The binder covers a mixed strand-and-helix surface of a TOBE domain-containing protein from Clostridioides difficile. An exposed target strand pairs with the first strand of the 81-residue minibinder, while a neighbouring, largely hydrophobic helical patch lies under the binder's first helix. No binding measurements are used here, and every structure and outcome is a computed prediction.

Target sequence: AITMADKIAILNGGDIMQIGTPEEIYQNPQNLFTAQFIGDTYCFDNGDSILTVRPEYVQIEKSTKENYQGIISNIEFRGNLLRVEIKDKLNENFIISDVSIKEWVNLNLVEGDLVKISIDEKYYLKYPKVKGA

Starting binder sequence: SFKDELARRAREQGVMVMVVSEKDGHWTADVAKANFDGVTDDDLKSVRKAALKLKPSTELILDKRMLKNGNLLIPFEILPN

A model of the two together, with the target as the first chain:
Amino acid sequence: AITMADKIAILNGGDIMQIGTPEEIYQNPQNLFTAQFIGDTYCFDNGDSILTVRPEYVQIEKSTKENYQGIISNIEFRGNLLRVEIKDKLNENFIISDVSIKEWVNLNLVEGDLVKISIDEKYYLKYPKVKGA
Amino acid sequence: SFKDELARRAREQGVMVMVVSEKDGHWTADVAKANFDGVTDDDLKSVRKAALKLKPSTELILDKRMLKNGNLLIPFEILPN
Repeated sequence: AITMADKIAILNGGDIMQIGTPEEIYQNPQNLFTAQFIGDTYCFDNGDSILTVRPEYVQIEKSTKENYQGIISNIEFRGNLLRVEIKDKLNENFIISDVSIKEWVNLNLVEGDLVKISIDEKYYLKYPKVKGA
Repeated sequence: SFKDELARRAREQGVMVMVVSEKDGHWTADVAKANFDGVTDDDLKSVRKAALKLKPSTELILDKRMLKNGNLLIPFEILPN
């Protein structure tokens, strides 16, 4: 028998936003619509563009009141990882970090802790700010 | 699964997600969709365009009235090898 990988098409308003395998859609959303639709992606405006990063590439570590960037507001067990929700210092946005169980133990973090957030620039996906086209 | 999560998000957000699978030379397409009232002619056009991109030799007949039990059934003609 011949077996082929499933293909997924994300469709919006009569337009094909993206077609690809599940891995392609998740790993490399080709536009902001698709990136936001699959969810769980941290998005922020850098002035020129909208940047996104997946939760597994958002690193956190314990910080001090003088240096923190956010506060852990929720920790969700998801089997092979913990999903950490972080409110930024102004308490206006949520940032999501997915942390392996092994790494979590070493971080010594709990809900309410102050954290510093690190993202390797190479994991950003970049999209234009103008919607459409 | 990731496909199941996308289908759930599609229903919640009014977005259409089409999953196309091939097994043993047969193609099927399942469309996760908003409620029946949310499917437009433009939505069906995009499903046709996506299906043709995946299998250009496929004849595709779309009709809103082919929706059954919350799923869109898309008849494909798949030529045997």

## Round 1: A10V

Binder Ala10, in the first helix, only grazes target Phe37. If A10V were made, binding would probably be about the same, so the starting design remains the current lead. Valine also just brushes the ring, suggesting that its extra bulk adds little. Elsewhere, binder Arg9 gains a hydrogen bond to the Phe37 backbone, while binder Lys3 loses its salt bridge to target Asp6.

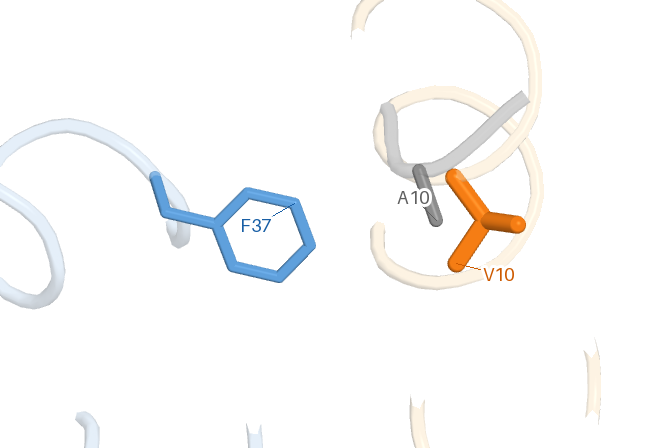
A10V beside target Phe37, with the old side chain in gray, the new one in orange and the target in blue. Dashes in these pictures mark polar contacts in a single prediction; the text follows the consensus of the predictions, so the two can differ.

## Round 2: E22K

Binder Glu22, in the first strand, packs against target Met4. The predicted binding call for E22K is a loss, and the edit is dropped. The variant has no reliable placement on the target. Glu22 had no salt bridge to lose, so its contacts do not explain the cost.

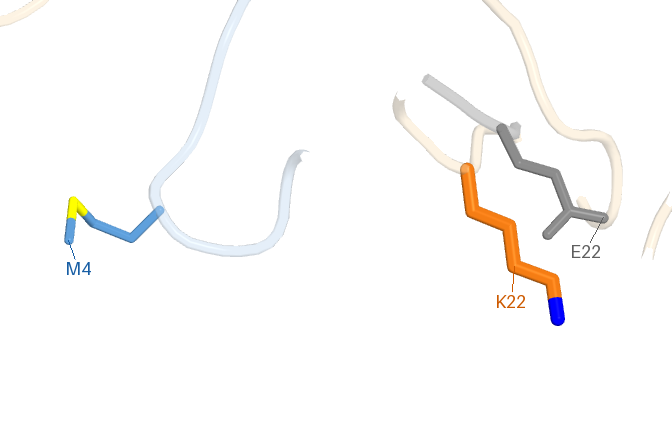
E22K with target Met4.

## Round 3: F2T+L6M+R9E

These edits all lie in the binder's first helix. Phe2 rests on target Pro22, Ile25 and Tyr26, and Leu6 on target Ile8, Phe37 and Ile38. Arg9 lies against Phe37 and Ile38, hydrogen-bonds to the Ile38 backbone and forms a salt bridge with target Asp40.

Relative to the current lead, the combination makes the predicted interaction weaker and is discarded. No dependable complex emerges. Losing an aromatic ring and placing an acid near Asp40 are both plausible costs, but this round cannot separate them.

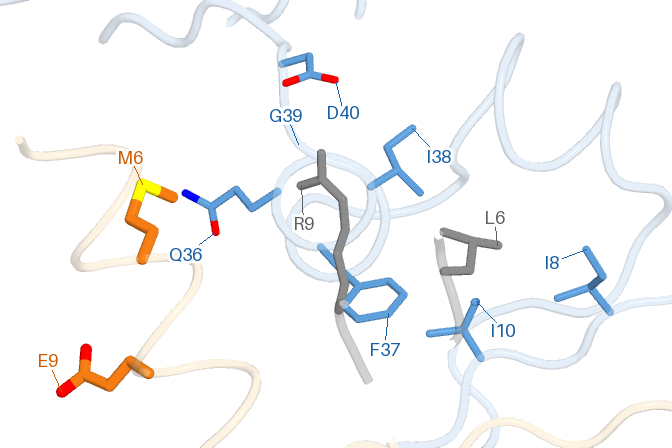
L6M and R9E laid onto the earlier design's pose, near target Ile8, Phe37, Ile38 and Asp40.

## Round 4: S21D

Binder Ser21, in the first strand, hydrogen-bonds to target Asp6. When S21D is applied, binding should persist essentially unchanged, and the lead stays as it is. The hydrogen bond gives way to a close approach of like charges, while binder Lys49 gains a hydrogen bond to the backbone of target Gly14. That gain may offset the repulsion, or this position may simply matter little.

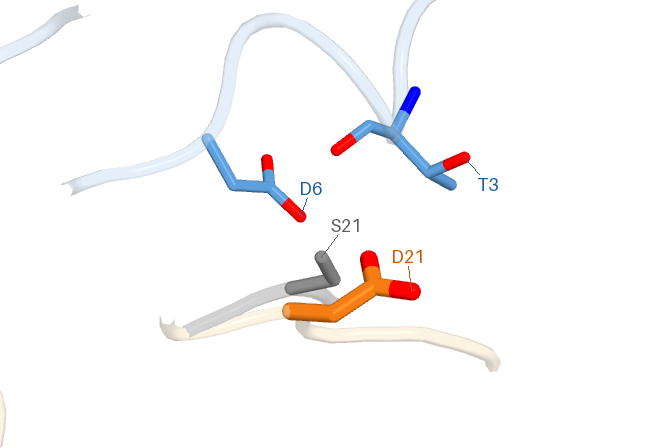
S21D with target Thr3 and Asp6.

## Round 5: L6Y+V20D+V47I

Binder Leu6 sits against target Ile8, Phe37 and Ile38. Binder Val20 pairs its backbone with target Lys7, and Val47, in the binder's second helix, barely reaches target Leu11. If these edits were made, binding would probably be severely compromised, so none is kept. The variant cannot be positioned with confidence. Tyrosine may crowd the hydrophobic patch, and aspartate, a poor strand former, may disturb the pairing, but neither effect is isolated.

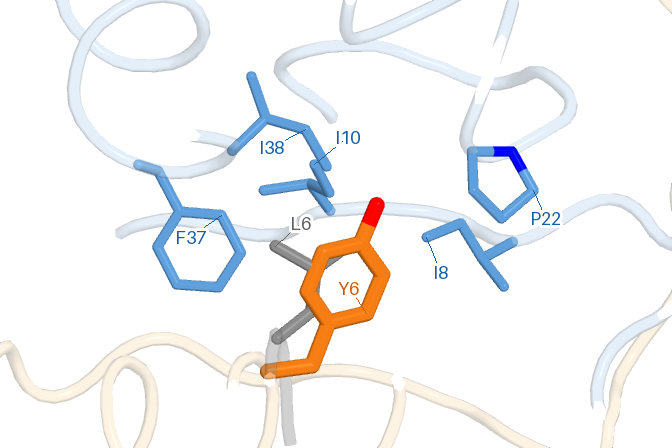
L6Y among target Ile8, Ile10, Pro22, Phe37 and Ile38.

## Round 6: M16R+E22D+D24V+V47F

Binder Met16 contacts target Leu11 through both backbone pairing and side-chain packing, and binder Glu22 touches target Met4. Binder Asp24, in a loop, skims target Ala1 and Ile2, while binder Val47 skims Leu11. The computed call for this set is a loss, and the lead is retained. The binding geometry becomes uncertain. A new charge and a bulky ring may suit the surroundings of Leu11 poorly, although any of the edits could be responsible.

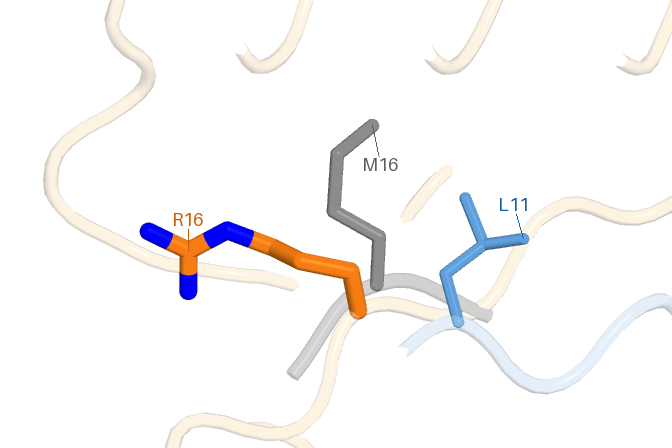
M16R beside target Leu11.

## Round 7: L6N

Binder Leu6 presses on the nonpolar side chains of target Ile8, Phe37 and Ile38. Against the current lead, L6N makes the predicted interaction far weaker and is rejected. No credible bound arrangement remains. Asparagine is close to leucine in size, but its amide needs hydrogen-bond partners that these side chains cannot supply, and it is less favorable in a helix. The earlier methionine and tyrosine variants also did poorly, though both carried other edits.

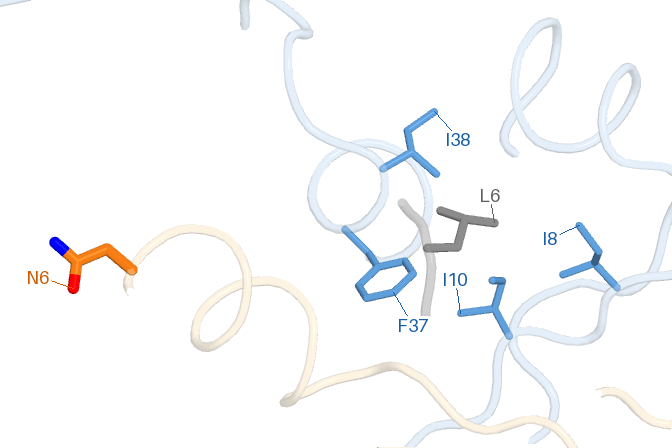
L6N laid onto the earlier design's pose, among target Ile8, Ile10, Phe37 and Ile38.

## Round 8: V15K+K23D+A50P+K53G

Binder Val15, in the loop before the first strand, packs against target Phe33 and Phe37, while binder Lys23 lightly touches target Ile2. Binder Ala50, in the second helix, meets target Ile16, and the nearby binder Lys53 meets Ile16 and Ile19. When these edits are applied, binding should weaken sharply, so the lead does not change. The model finds no trustworthy docking. Possible causes include a charge against the aromatic rings, a proline within a helix and the loss of the Lys53 side chain.

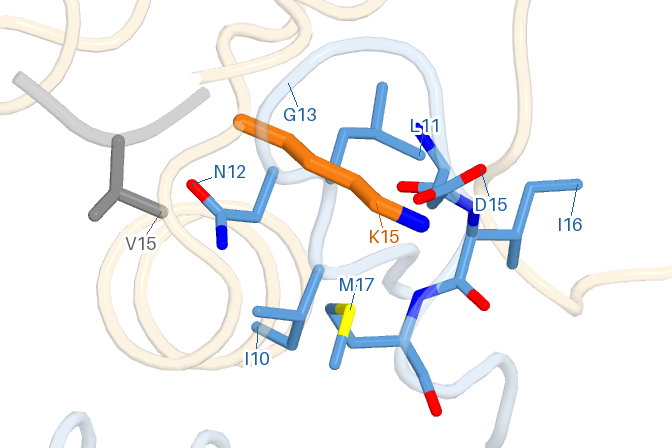
V15K laid onto the earlier design's pose, near target Ile10, Leu11, Asn12 and Ile16.

## Round 9: F2M

Binder Phe2, at the start of the first helix, lies against target Pro22, Ile25 and Tyr26. If F2M were made, binding would probably be little affected, and the edit is not adopted. Methionine keeps only the Pro22 contact. Binder Val19 picks up target Ile8, while binder Lys3 loses target Asp6 and binder Leu6 loses target Phe37. The ring's contacts with Ile25 and Tyr26 therefore appear dispensable.

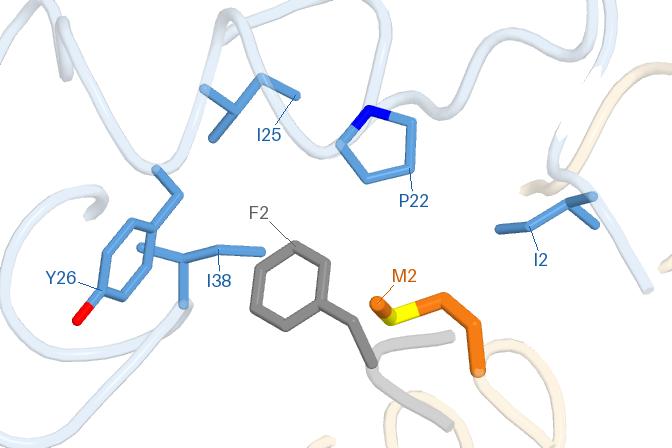
F2M with target Ile2, Pro22, Ile25, Tyr26 and Ile38.

## Round 10: L54I

Binder Leu54, in the loop after the second helix, packs against target Lys7 and Ile19. The predicted call for L54I is a gain, and this variant becomes the current lead. Isoleucine touches the same residues, so the contacts offer no explanation. A subtle change in fit or loop shape is possible.

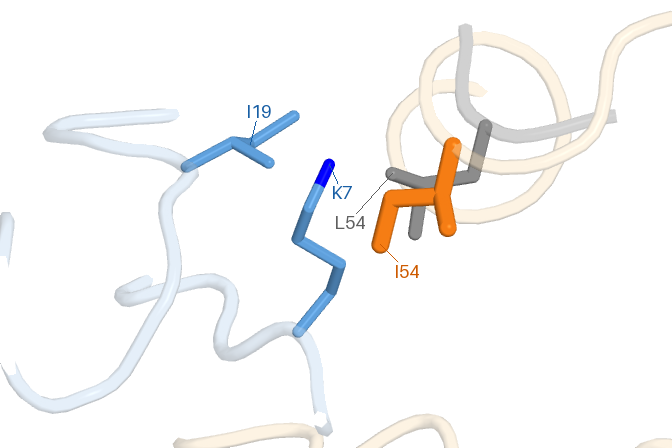
L54I with target Lys7 and Ile19.

## Round 11: F2Y

In the current lead, binder Phe2 touches target Pro22, Ile25, Tyr26 and Ile38. Relative to that design, F2Y makes the modelled interaction stronger and is carried forward. Tyrosine keeps Pro22 and now packs against and hydrogen-bonds to target Asp6. Binder Arg9 and Ala10 gain contacts with target Phe37, while binder Leu6 loses Ile38 and binder Val47 loses target Leu11. Since methionine was roughly equivalent to phenylalanine, the benefit probably comes from the hydroxyl finding a polar partner.

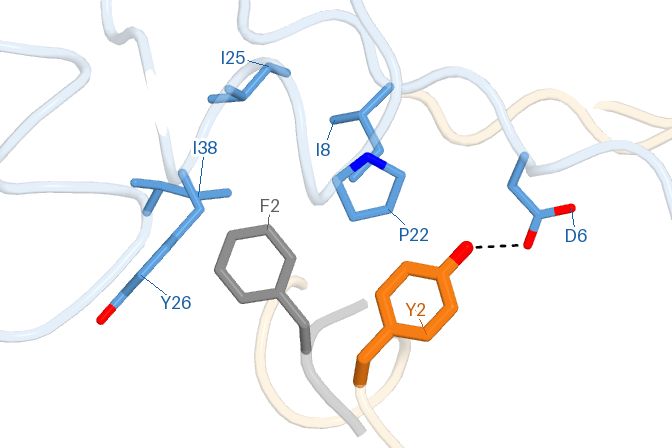
F2Y with target Asp6, Ile8, Pro22, Ile25, Tyr26 and Ile38.

## Round 12: Q13W

Binder Gln13, at the end of the first helix, rests on target Phe37. When Q13W is applied, binding should stay about level, so the lead keeps its glutamine. Tryptophan spreads across target Phe33, Gln36 and Phe37, and binder Arg9 gains a hydrogen bond to the Gln36 backbone. The indole suits this aromatic surface chemically, yet the wider coverage brings no clear predicted benefit.

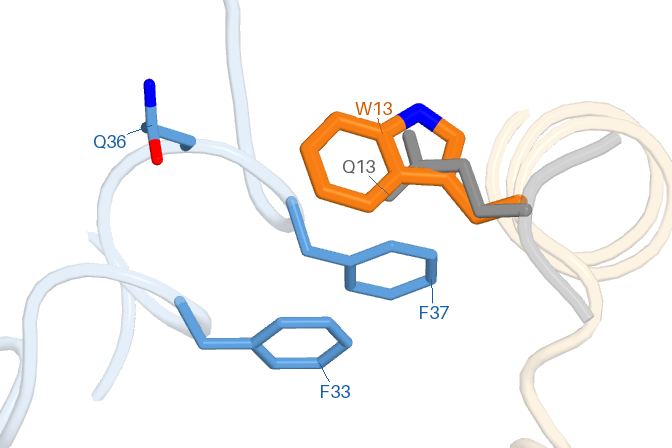
Q13W over target Phe33, Gln36 and Phe37.

## Round 13: W27T+V47I+R48I

In the current lead, binder Trp27 in the second strand and Arg48 in the second helix have no lasting target contact. Binder Val47 only just reaches target Leu11. If these edits were made, binding would probably be improved, and together they form the new lead.

Ile47 now packs against Leu11, while Thr27 and Ile48 stay off the interface. Binder Leu6 regains target Ile38, although some contacts with target Phe37 and Ala9 lapse. Isoleucine plausibly closes a small gap, but the other edits may act through the binder's fold. V47I also appeared in the unfavorable round 5 combination, so its own contribution is unresolved.

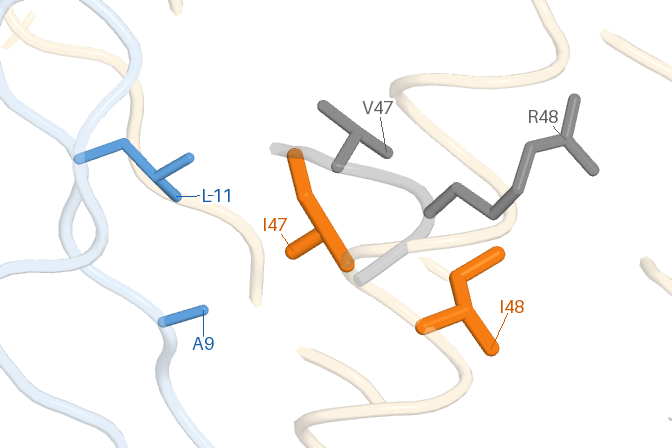
V47I and R48I with target Ala9 and Leu11.

## Round 14: Q13W+V15A+I54L+R65E

Binder Gln13 touches target Phe37, and binder Val15 touches Phe33 and Phe37. Binder Ile54 now has no persistent target contact, nor does Arg65 in the binder's fourth strand. The computed call for this combination is a gain, and it becomes the current lead, restoring the original Leu54.

Trp13 covers target Phe33, Gln36 and Phe37, Ala15 keeps Phe33, and Leu54 and Glu65 make no stable contact. Binder Arg9 gains hydrogen bonds to the Gln36 and Phe37 backbones, while binder Lys3 loses its salt bridge to target Asp6. Because Q13W alone made little difference, the smaller alanine may help the indole settle, though the other edits could also contribute.

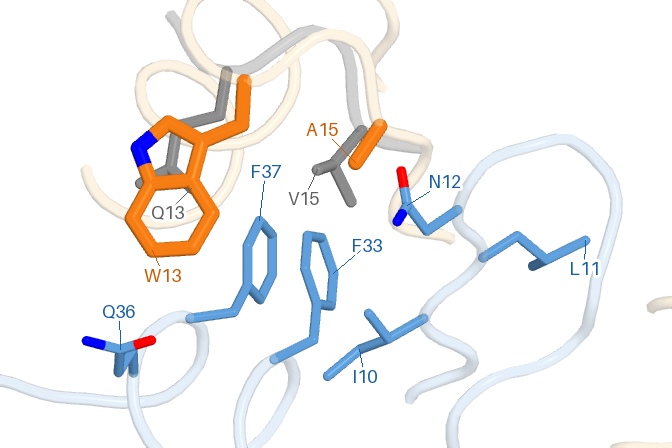
V15A and Q13W with target Ile10, Leu11, Asn12, Phe33, Gln36 and Phe37.

## Round 15: A15D

Binder Ala15 sits against target Phe33. Compared with the current lead, A15D makes the predicted interaction much weaker and is not kept. The complex no longer has a well-defined arrangement. A carboxylate here probably sheds water without finding a compensating partner. The lysine variant in round 8, though confounded by other edits, also fits a site that disfavors charge.

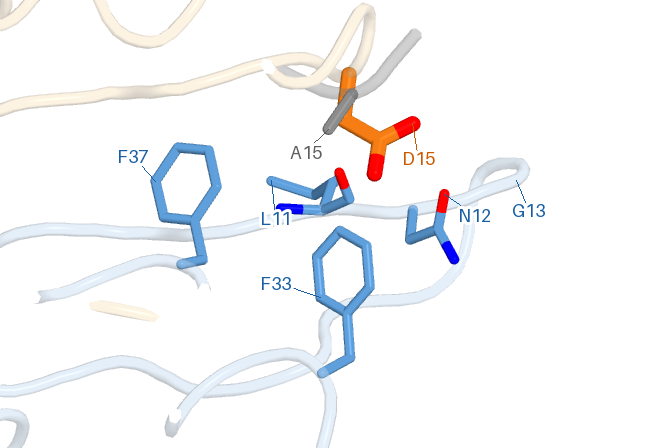
A15D laid onto the earlier design's pose, near target Leu11, Asn12, Gly13, Phe33 and Phe37.

## Round 16: R9E

Binder Arg9 hydrogen-bonds to the backbones of target Gln36 and Phe37, packs against Phe37 and Gly39, and forms a salt bridge with target Asp40. When R9E is applied, binding should weaken greatly, so arginine stays. Glutamate keeps only the packing on Phe37, and binder Leu6 loses its contact with that ring. The likely reason is that glutamate cannot donate hydrogen bonds to the backbone carbonyls and repels Asp40, which may also have contributed in round 3.

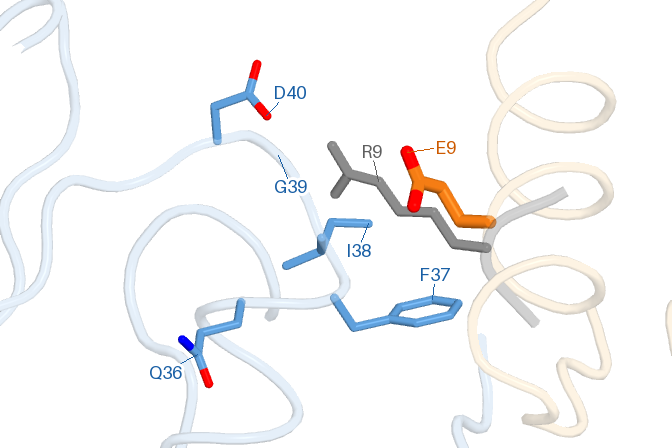
R9E with target Gln36, Phe37, Ile38, Gly39 and Asp40.

## The resulting design

The best design overall is the round 14 lead, F2Y+Q13W+V15A+W27T+V47I+R48I+R65E relative to the start. It is predicted to bind far better than the starting design, with a confidently modelled interface.

Final binder sequence: SYKDELARRAREWGAMVMVVSEKDGHTTADVAKANFDGVTDDDLKSIIKAALKLKPSTELILDKEMLKNGNLLIPFEILPN

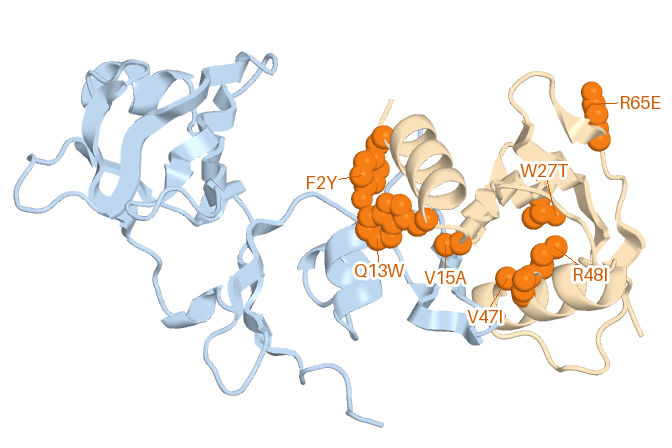
The whole final complex, with the target in pale blue, the binder in pale orange and the side chains that differ from the start as orange spheres.

## What the target wants from a binder

The predictions favor a binder that covers target Phe33, Phe37 and Ile38 with nonpolar side chains and engages the adjacent polar groups. The clearest preferences are binder Leu6 on Phe37 and Ile38, a small nonpolar residue at binder position 15 beside Phe33, and binder Arg9 reaching Asp40 and the nearby backbone. Tyrosine is preferred at binder position 2. Its hydrogen-bond partner shifts from target Asp6 to the Ile38 backbone in the final model, so the particular partner is uncertain.

Binder Met16, Met18 and Val20 pair their backbones with target Leu11, Ala9 and Lys7 in both the starting and final models, which argues for keeping strand-compatible residues there. Binder Trp13 on the aromatic patch and Ile47 on Leu11 add nonpolar coverage, but are favored only within combinations.

The edits most clearly to avoid are a polar amide at binder position 6 and an acid at 9 or 15, with a smaller predicted penalty for lysine at 22. Added contacts alone do not ensure a predicted gain.